The target was the RNA polymerase sigma-70 region 2 domain-containing protein from Microcystis, or possibly one domain of it.

Target sequence: MLLSLNKTQNNSRQKHQSVTAEANLLKQLSLGEQKAFWSLWLSHQEYLYCRCINWMGGNRKDAEEALSRATIKAWEKLPIHAEKITNPQAWLTRMTHNVCVDIHREN

The starting design was a 72-residue minibinder: MSKYEVAKINADPILKIFIALIKSFENGDSEKKFKKFRKIYNKAKKVLISDLPDKEIVKKMKNLLKEAKELE

Computed backbone of the complex, before any changes:
């Protein structure tokens, strides 16, 4: 399964187990510990790519561009907003969707 | 090298390695070849979250991307 790149998956799919870990990562980001960014981003990258594919109508090139832009925007924005983020997946999804909208308007 | 430049530099290889892994699955590559891409991607993730100096991270990420491109 494409979304099952790790063999240790379980029914919780990182949602329940990752909540405390993500709160710690957000705290680290708010304190200026930028290395926490990659830990947070990489746990969402596959999911966000699938969302981009859907939003861009299956266009892989546009989805890749969206995810590329979203990576940079998340790197810039997460430390600034981390203190107030309560649902990192929803926050990243909304930000990434806005990137997809921007690309749609450019096309 | 600024922290913004390092982030931009590493965003490209991690995305390209991830896409290479997805393409391997979609192309129906052999299990052996797919596992090699997965190993490269897992190494790249570990490098990005490591305590290595930024220059070493950038160098290792470029080498892992080269490894993935040669595997394709």
């Amino acid at each position: 399964m494409l979304l099952s790149l790790n063999k240790t998956q379980n029914n919780s799919r990182q949602k329940h187990q990752s909540v405390t870990a993500e709160a710690n990562l957000l705290k680290q980001l708010s304190l200026g510990e930028q290395k926490a960014f990659w830990s947070l981003w990489l746990s969402h990258q596959e999911y966000l790519y699938c969302r981009c594919i859907n939003w861009m109508g299956g266009n892989r090139k546009d989805a890749e561009e969206a995810l590329s832009r979203a990576t940079i925007k998340a790197w810039e924005k997460l430390p600034i907003h981390a203190e107030k983020i309560t649902n990192p997946q929803a926050w990243l999804t909304r930000m990434t969707h806005n990137v997809c909208v921007d690309i749609h308007r450019e096309n | 090298m600024s922290k913004y430049e390092v982030a931009k530099i590493n965003a490209d290889p991690i995305l390209k390695i991830f896409i290479a892994l997805i393409k391997s699955f979609e192309n129906g590559d052999s299990e052996k070849k797919f596992k090699k891409f997965r190993k490269i991607y897992n190494k790249a993730k570990k490098v990005l979250i490591s305590d290595l100096p930024d220059k070493e991270i950038v160098k290792k990420m470029k080498n892992l991307l080269k490894e993935a491109k040669e595997l394709e």

The site lay mostly on target helices. At one end were the nonpolar side chains of F37, W38, L42, I72 and W75, bordered by K35 and E76. From there it ran past Q45, E46, Y49 and L67 toward R60 and L2. The binder laid its first helix along this surface, while its second helix met target W38, S39, L42 and Q45.

All structures here were modeled, so every effect on binding should be read as a prediction, not a measurement. Each step edited the binder and was compared with the parent, the best design up to that point.

The first step, I14→N + L21→T, was predicted to bind far worse. Binder I14 had rested against target W38 and L42, whereas L21 had no consistent contact with the target. The variant could not be placed reliably, so there were no new contacts to read. Both edits made a hydrophobic position polar, and this step could not separate them.

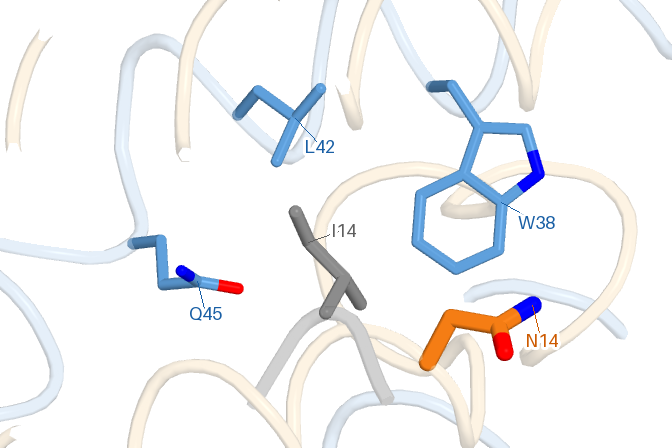
I14→N laid onto the parent's pose near target W38, L42 and Q45, with the old side chain gray, the new one orange and target residues blue. Only one of the repeated predictions is pictured each time, with dashes for its possible hydrogen bonds; only those that persist from model to model count as bonds in the text.

With Y4→R + K8→L, the design was expected to be a much stronger binder. Binder Y4 had lain against target W75 and E76; arginine kept the W75 contact and formed a salt bridge with E76. L8 touched target I72 as lysine had, but brought no charge to that nonpolar neighbor. Either change may have helped, and both were carried into the new parent.

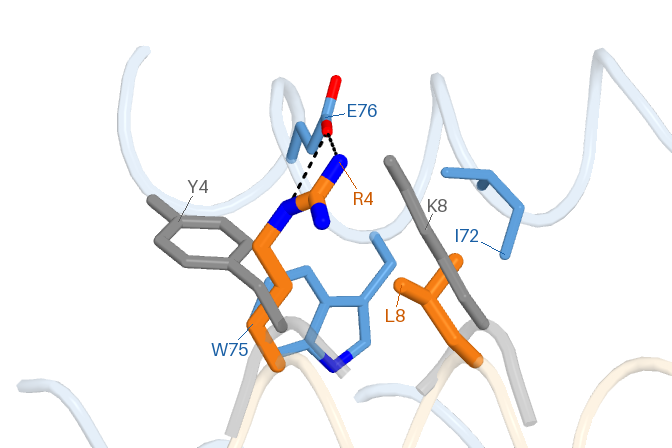
Y4→R + K8→L beside target I72, W75 and E76.

On its own, I14→N was expected to reduce affinity sharply. Again no dependable pose emerged, so this edit did not need L21→T to do its damage. Asparagine's amide needs hydrogen-bond partners, and the nonpolar surfaces of target W38 and L42 probably offered poor replacements for water.

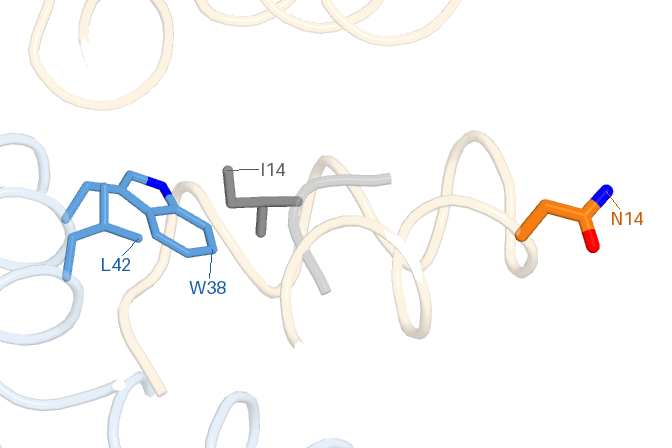
I14→N superimposed on the parent's pose, with target W38 and L42.

Next came R4→Y + F18→Q, which was predicted to bind much worse. Restored Y4 touched target I72 and E76, but the salt bridge was gone. Binder F18 had spanned target Q45, E46, Y49 and L67; glutamine hydrogen-bonded to Q45 and still met E46, but no longer reached Y49 or L67. Binder Y41 also lost its hydrogen bond to Q45, while L15 gained contact with target E64. Either edit could have been costly.

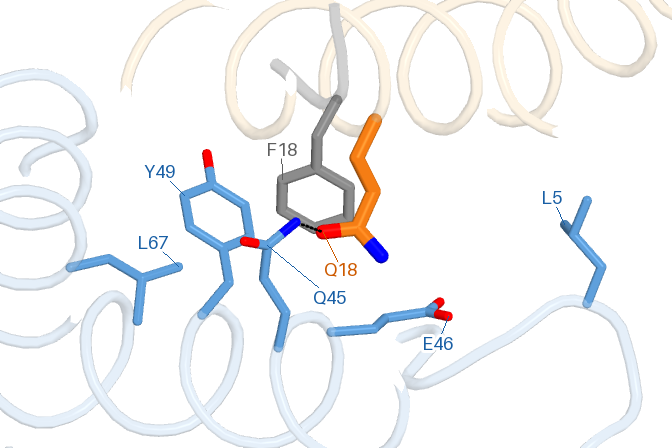
F18→Q among target Q45, E46, Y49 and L67.

L8→A + L15→N gave what was expected to be a weaker binder. The short A8 only grazed target I72. Binder L15 had sat against target L67 and S68, and asparagine kept L67 while hydrogen-bonding to target Q45 and T71. Binder K23 also gained a salt bridge with target E64. These polar gains apparently did not repay the loss of the two leucines.

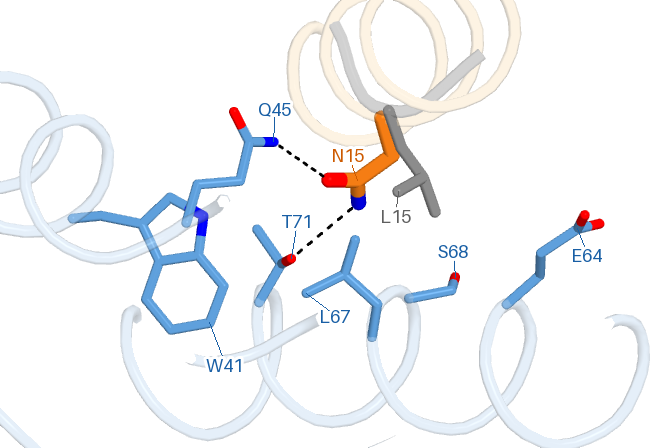
L15→N with target Q45, L67, S68 and T71.

The pair F25→Y + K45→R was expected to reduce affinity greatly. Binder position 25 stayed against target M1 and position 45 against target L42, and each new side chain added a hydrogen bond to its partner's backbone. The contacts did not explain the loss.

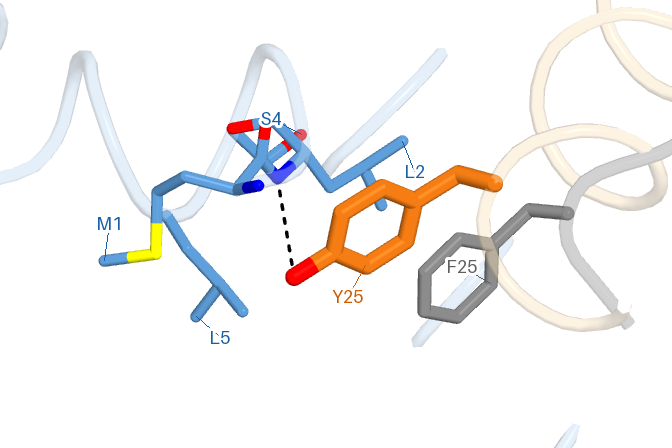
F25→Y near target M1, L2, S4 and L5.

A7→F was predicted to bind better. Alanine had reached only target W75, but the phenyl ring settled among target F37, W38, T71, I72 and W75, and binder A11 gained contact with W38. The ring seemed to fill a hydrophobic, largely aromatic pocket that a methyl group had left mostly empty. This variant became the parent.

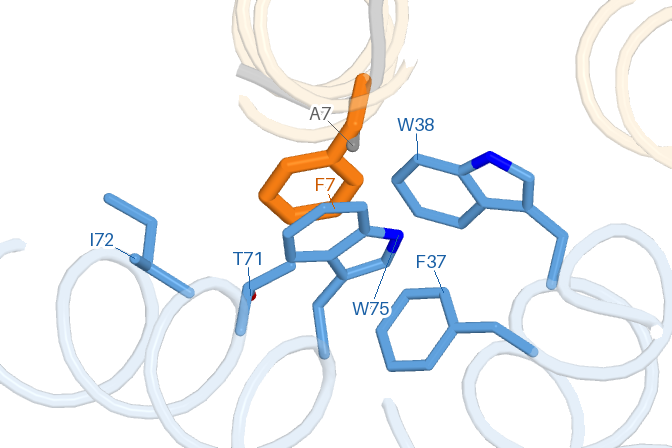
A7→F among target F37, W38, T71, I72 and W75.

For F25→E, predicted affinity hardly moved. Binder F25 had leaned on target L2, while glutamate merely brushed target L5. Binder K23 also came up against the like-charged target R60. That a charge could replace the ring suggested an exposed position that contributed little, and the parent was kept.

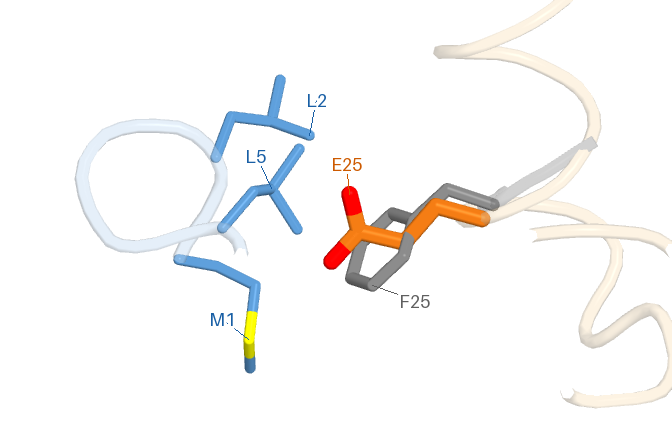
F25→E near target M1, L2 and L5.

F18→Y was predicted to bind about as well as the parent and was not adopted. Tyrosine stayed against target E46 and Y49 but gave up Q45 and L67. Meanwhile, binder Y41 gained a hydrogen bond to target E46, and binder K23 touched target R60. Keeping an aromatic ring against Y49 may have been enough, with the new contacts offsetting those lost.

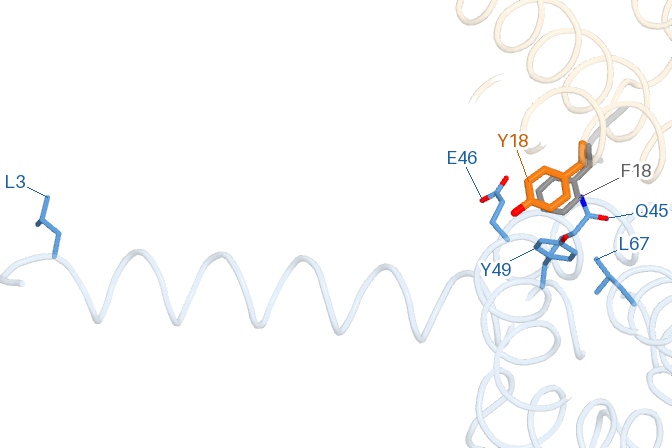
F18→Y with target Q45, E46, Y49 and L67.

Tried alone, F25→Y was expected to leave affinity essentially unchanged. Tyrosine lay on target L2 just as phenylalanine had. This cast suspicion on K45→R for the earlier paired loss, although that edit was never tested alone and the parent had since gained F7.

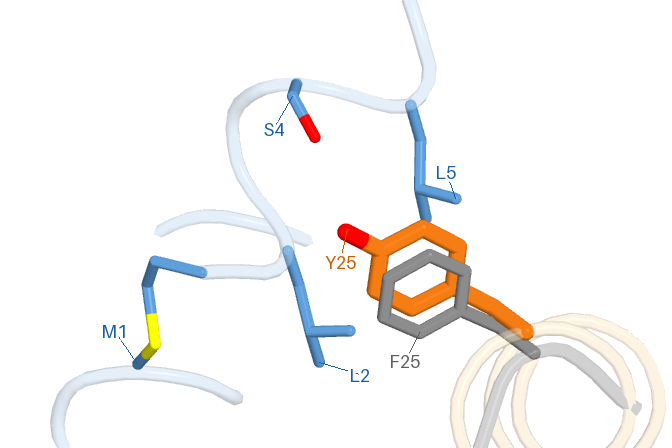
F25→Y beside target M1, L2, S4 and L5.

I49→L was expected to be neither a stronger nor a weaker binder. Leucine retained the contacts with target W38 and S39, and the backbone of binder S50 picked up a hydrogen bond to target K35. This spot seemed to accept either branching pattern in a nonpolar side chain of the same size.

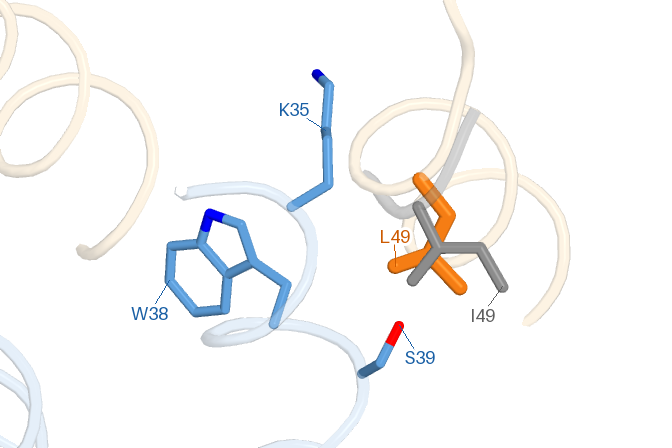
I49→L next to target K35, W38 and S39.

The step F7→A + R38→H was predicted to bind worse. Alanine kept only target W75 from the pocket, while binder A11 lost target W38 and binder F18 lost target L67. Neither arginine nor histidine at binder position 38 engaged the target consistently. The emptied pocket was the likelier cause, mirroring the gain from A7→F.

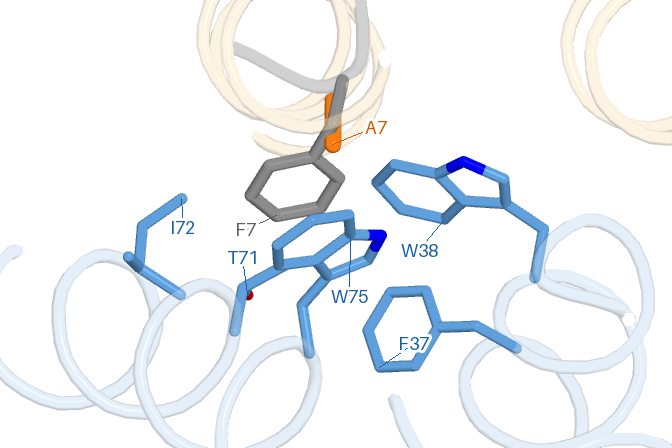
F7→A with target F37, W38, T71, I72 and W75.

E26→A made no appreciable difference to predicted affinity. Binder E26 had formed a salt bridge with target R60, which alanine scarcely reached. Exposed salt bridges often contribute little because water solvates both charges well, and that may have applied at this edge of the site.

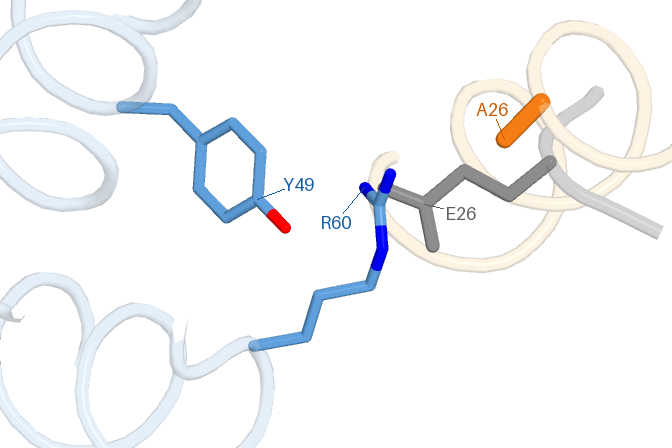
E26→A near target Y49 and R60.

With F7→S, the design was expected to be a much weaker binder. Serine touched only target W75. Binder L8 gained contact with W75 too, and binder K23 approached the like charge of target R60. A small polar side chain probably both left the pocket unfilled and suited its lining poorly.

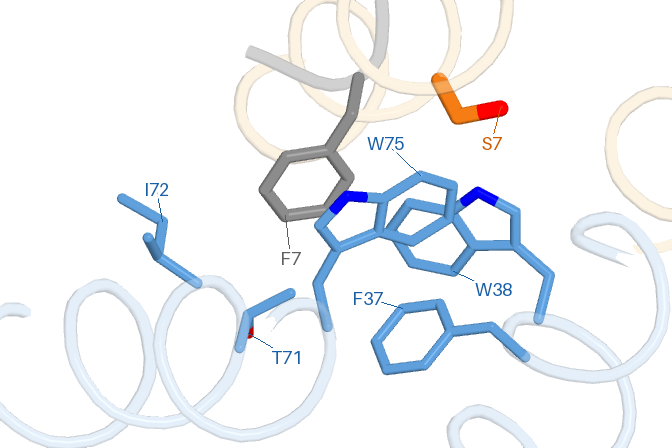
F7→S among target F37, W38, T71, I72 and W75.

I14→T + R38→M was predicted to bind much as the parent did. T14 held on to target W38 but lost L42, and binder position 38 remained without a regular partner. Unlike asparagine, threonine keeps isoleucine's branching and a methyl group, which may explain the tolerance. The second edit and the newer parent made that comparison uncertain, and neither edit was kept.

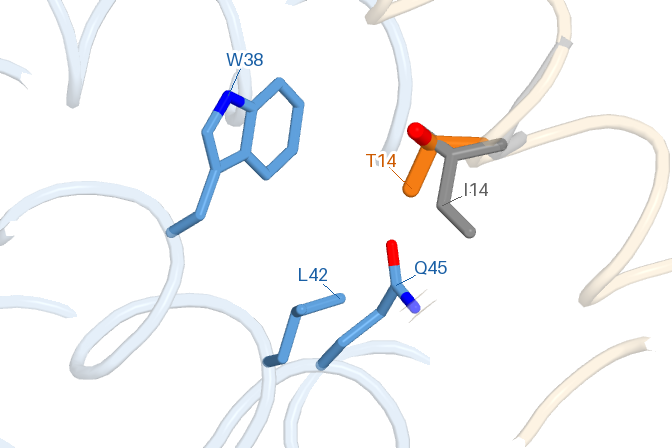
I14→T beside target W38, L42 and Q45.

A large drop in affinity was expected from F7→T. Threonine hydrogen-bonded to target Q34 and W75 but gave up the ring's contacts with F37, W38, T71 and I72, and binder A11 lost target W38. Hydrogen bonds at the rim appeared to be a poor exchange for filling the pocket.

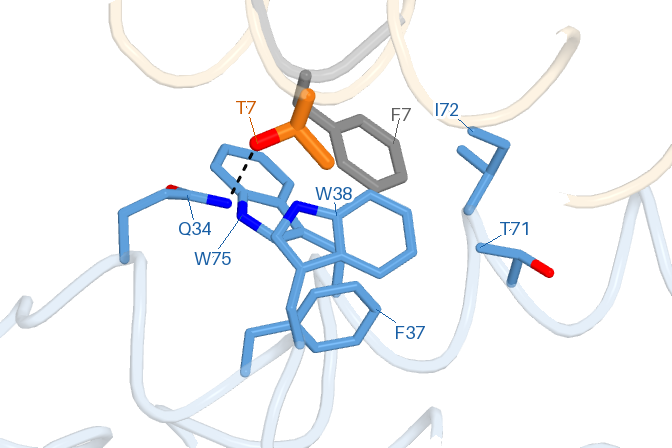
F7→T with target Q34, F37, W38, T71, I72 and W75.

K3→R was predicted to bind about the same. Lysine had only skimmed target G32, Q34 and W75, and arginine was similarly distant from Q34 and W75. The backbone hydrogen bond from binder S50 to target K35 appeared here too. Swapping one positive side chain for another at the margin seemed to matter little.

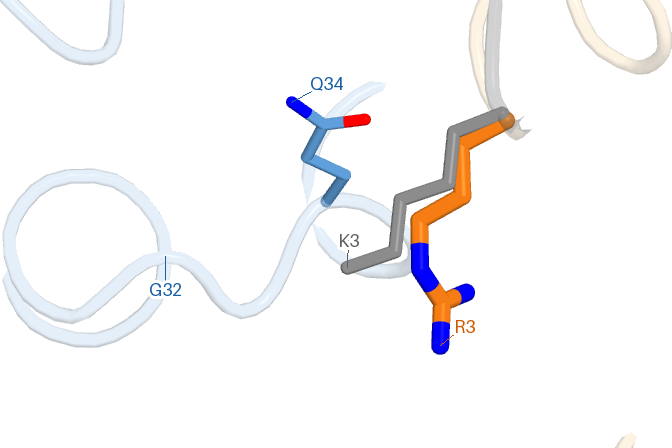
K3→R near target G32 and Q34.

I57→V was expected to have little effect on affinity. Binder I57, on the third helix, had made only glancing contact with target K35, and the shorter valine had no lasting contact at all. There was probably little to lose, and the parent stood.

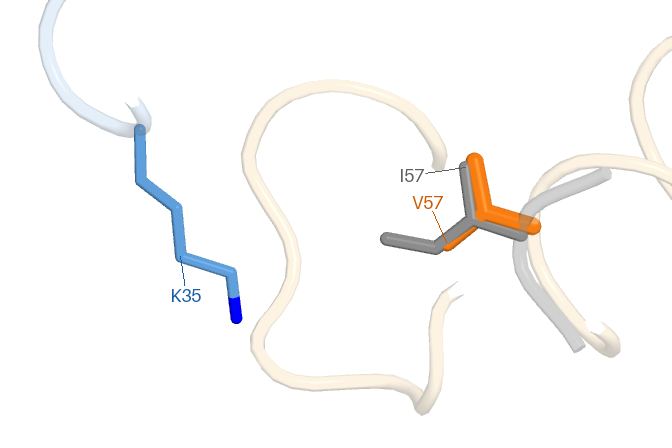
I57→V near target K35.

The best design overall carried Y4→R + A7→F + K8→L. It was predicted to bind far better than the start, and its interface was modeled with confidence.

Final sequence: MSKREVFLINADPILKIFIALIKSFENGDSEKKFKKFRKIYNKAKKVLISDLPDKEIVKKMKNLLKEAKELE

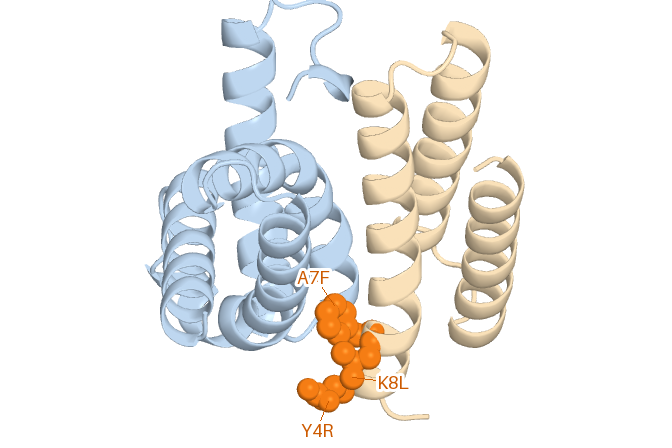
The whole final complex, with the target pale blue, the binder pale orange and the side chains that differ from the start as orange spheres.

Taken together, the predictions favored a binder whose first helix covered the target's nonpolar patch closely. The clearest preference was for a large hydrophobic ring, phenylalanine, at binder position 7, among target F37, W38, T71, I72 and W75. Beside it, they favored arginine at position 4, reaching target W75 and E76, together with leucine at position 8 against target I72, though the benefit belonged to the pair.

Further along, binder position 14 appeared to need some nonpolar surface against target W38, supplied by isoleucine or perhaps threonine. Leucine at 15 against target L67 and an aromatic ring at 18 against target Y49 were the safer choices, although their polar replacements were tested only alongside other edits. On the second helix, isoleucine or leucine served at 49, and lysine was the safer choice at 45. Binder positions 3, 25, 26 and 57 tolerated the single edits tried.

The predictions argued against small or polar side chains at binder position 7 and against asparagine at 14. More generally, they disfavored trading hydrophobic packing in the heart of this site for hydrogen bonds, since several variants gained such bonds and were still predicted to bind worse.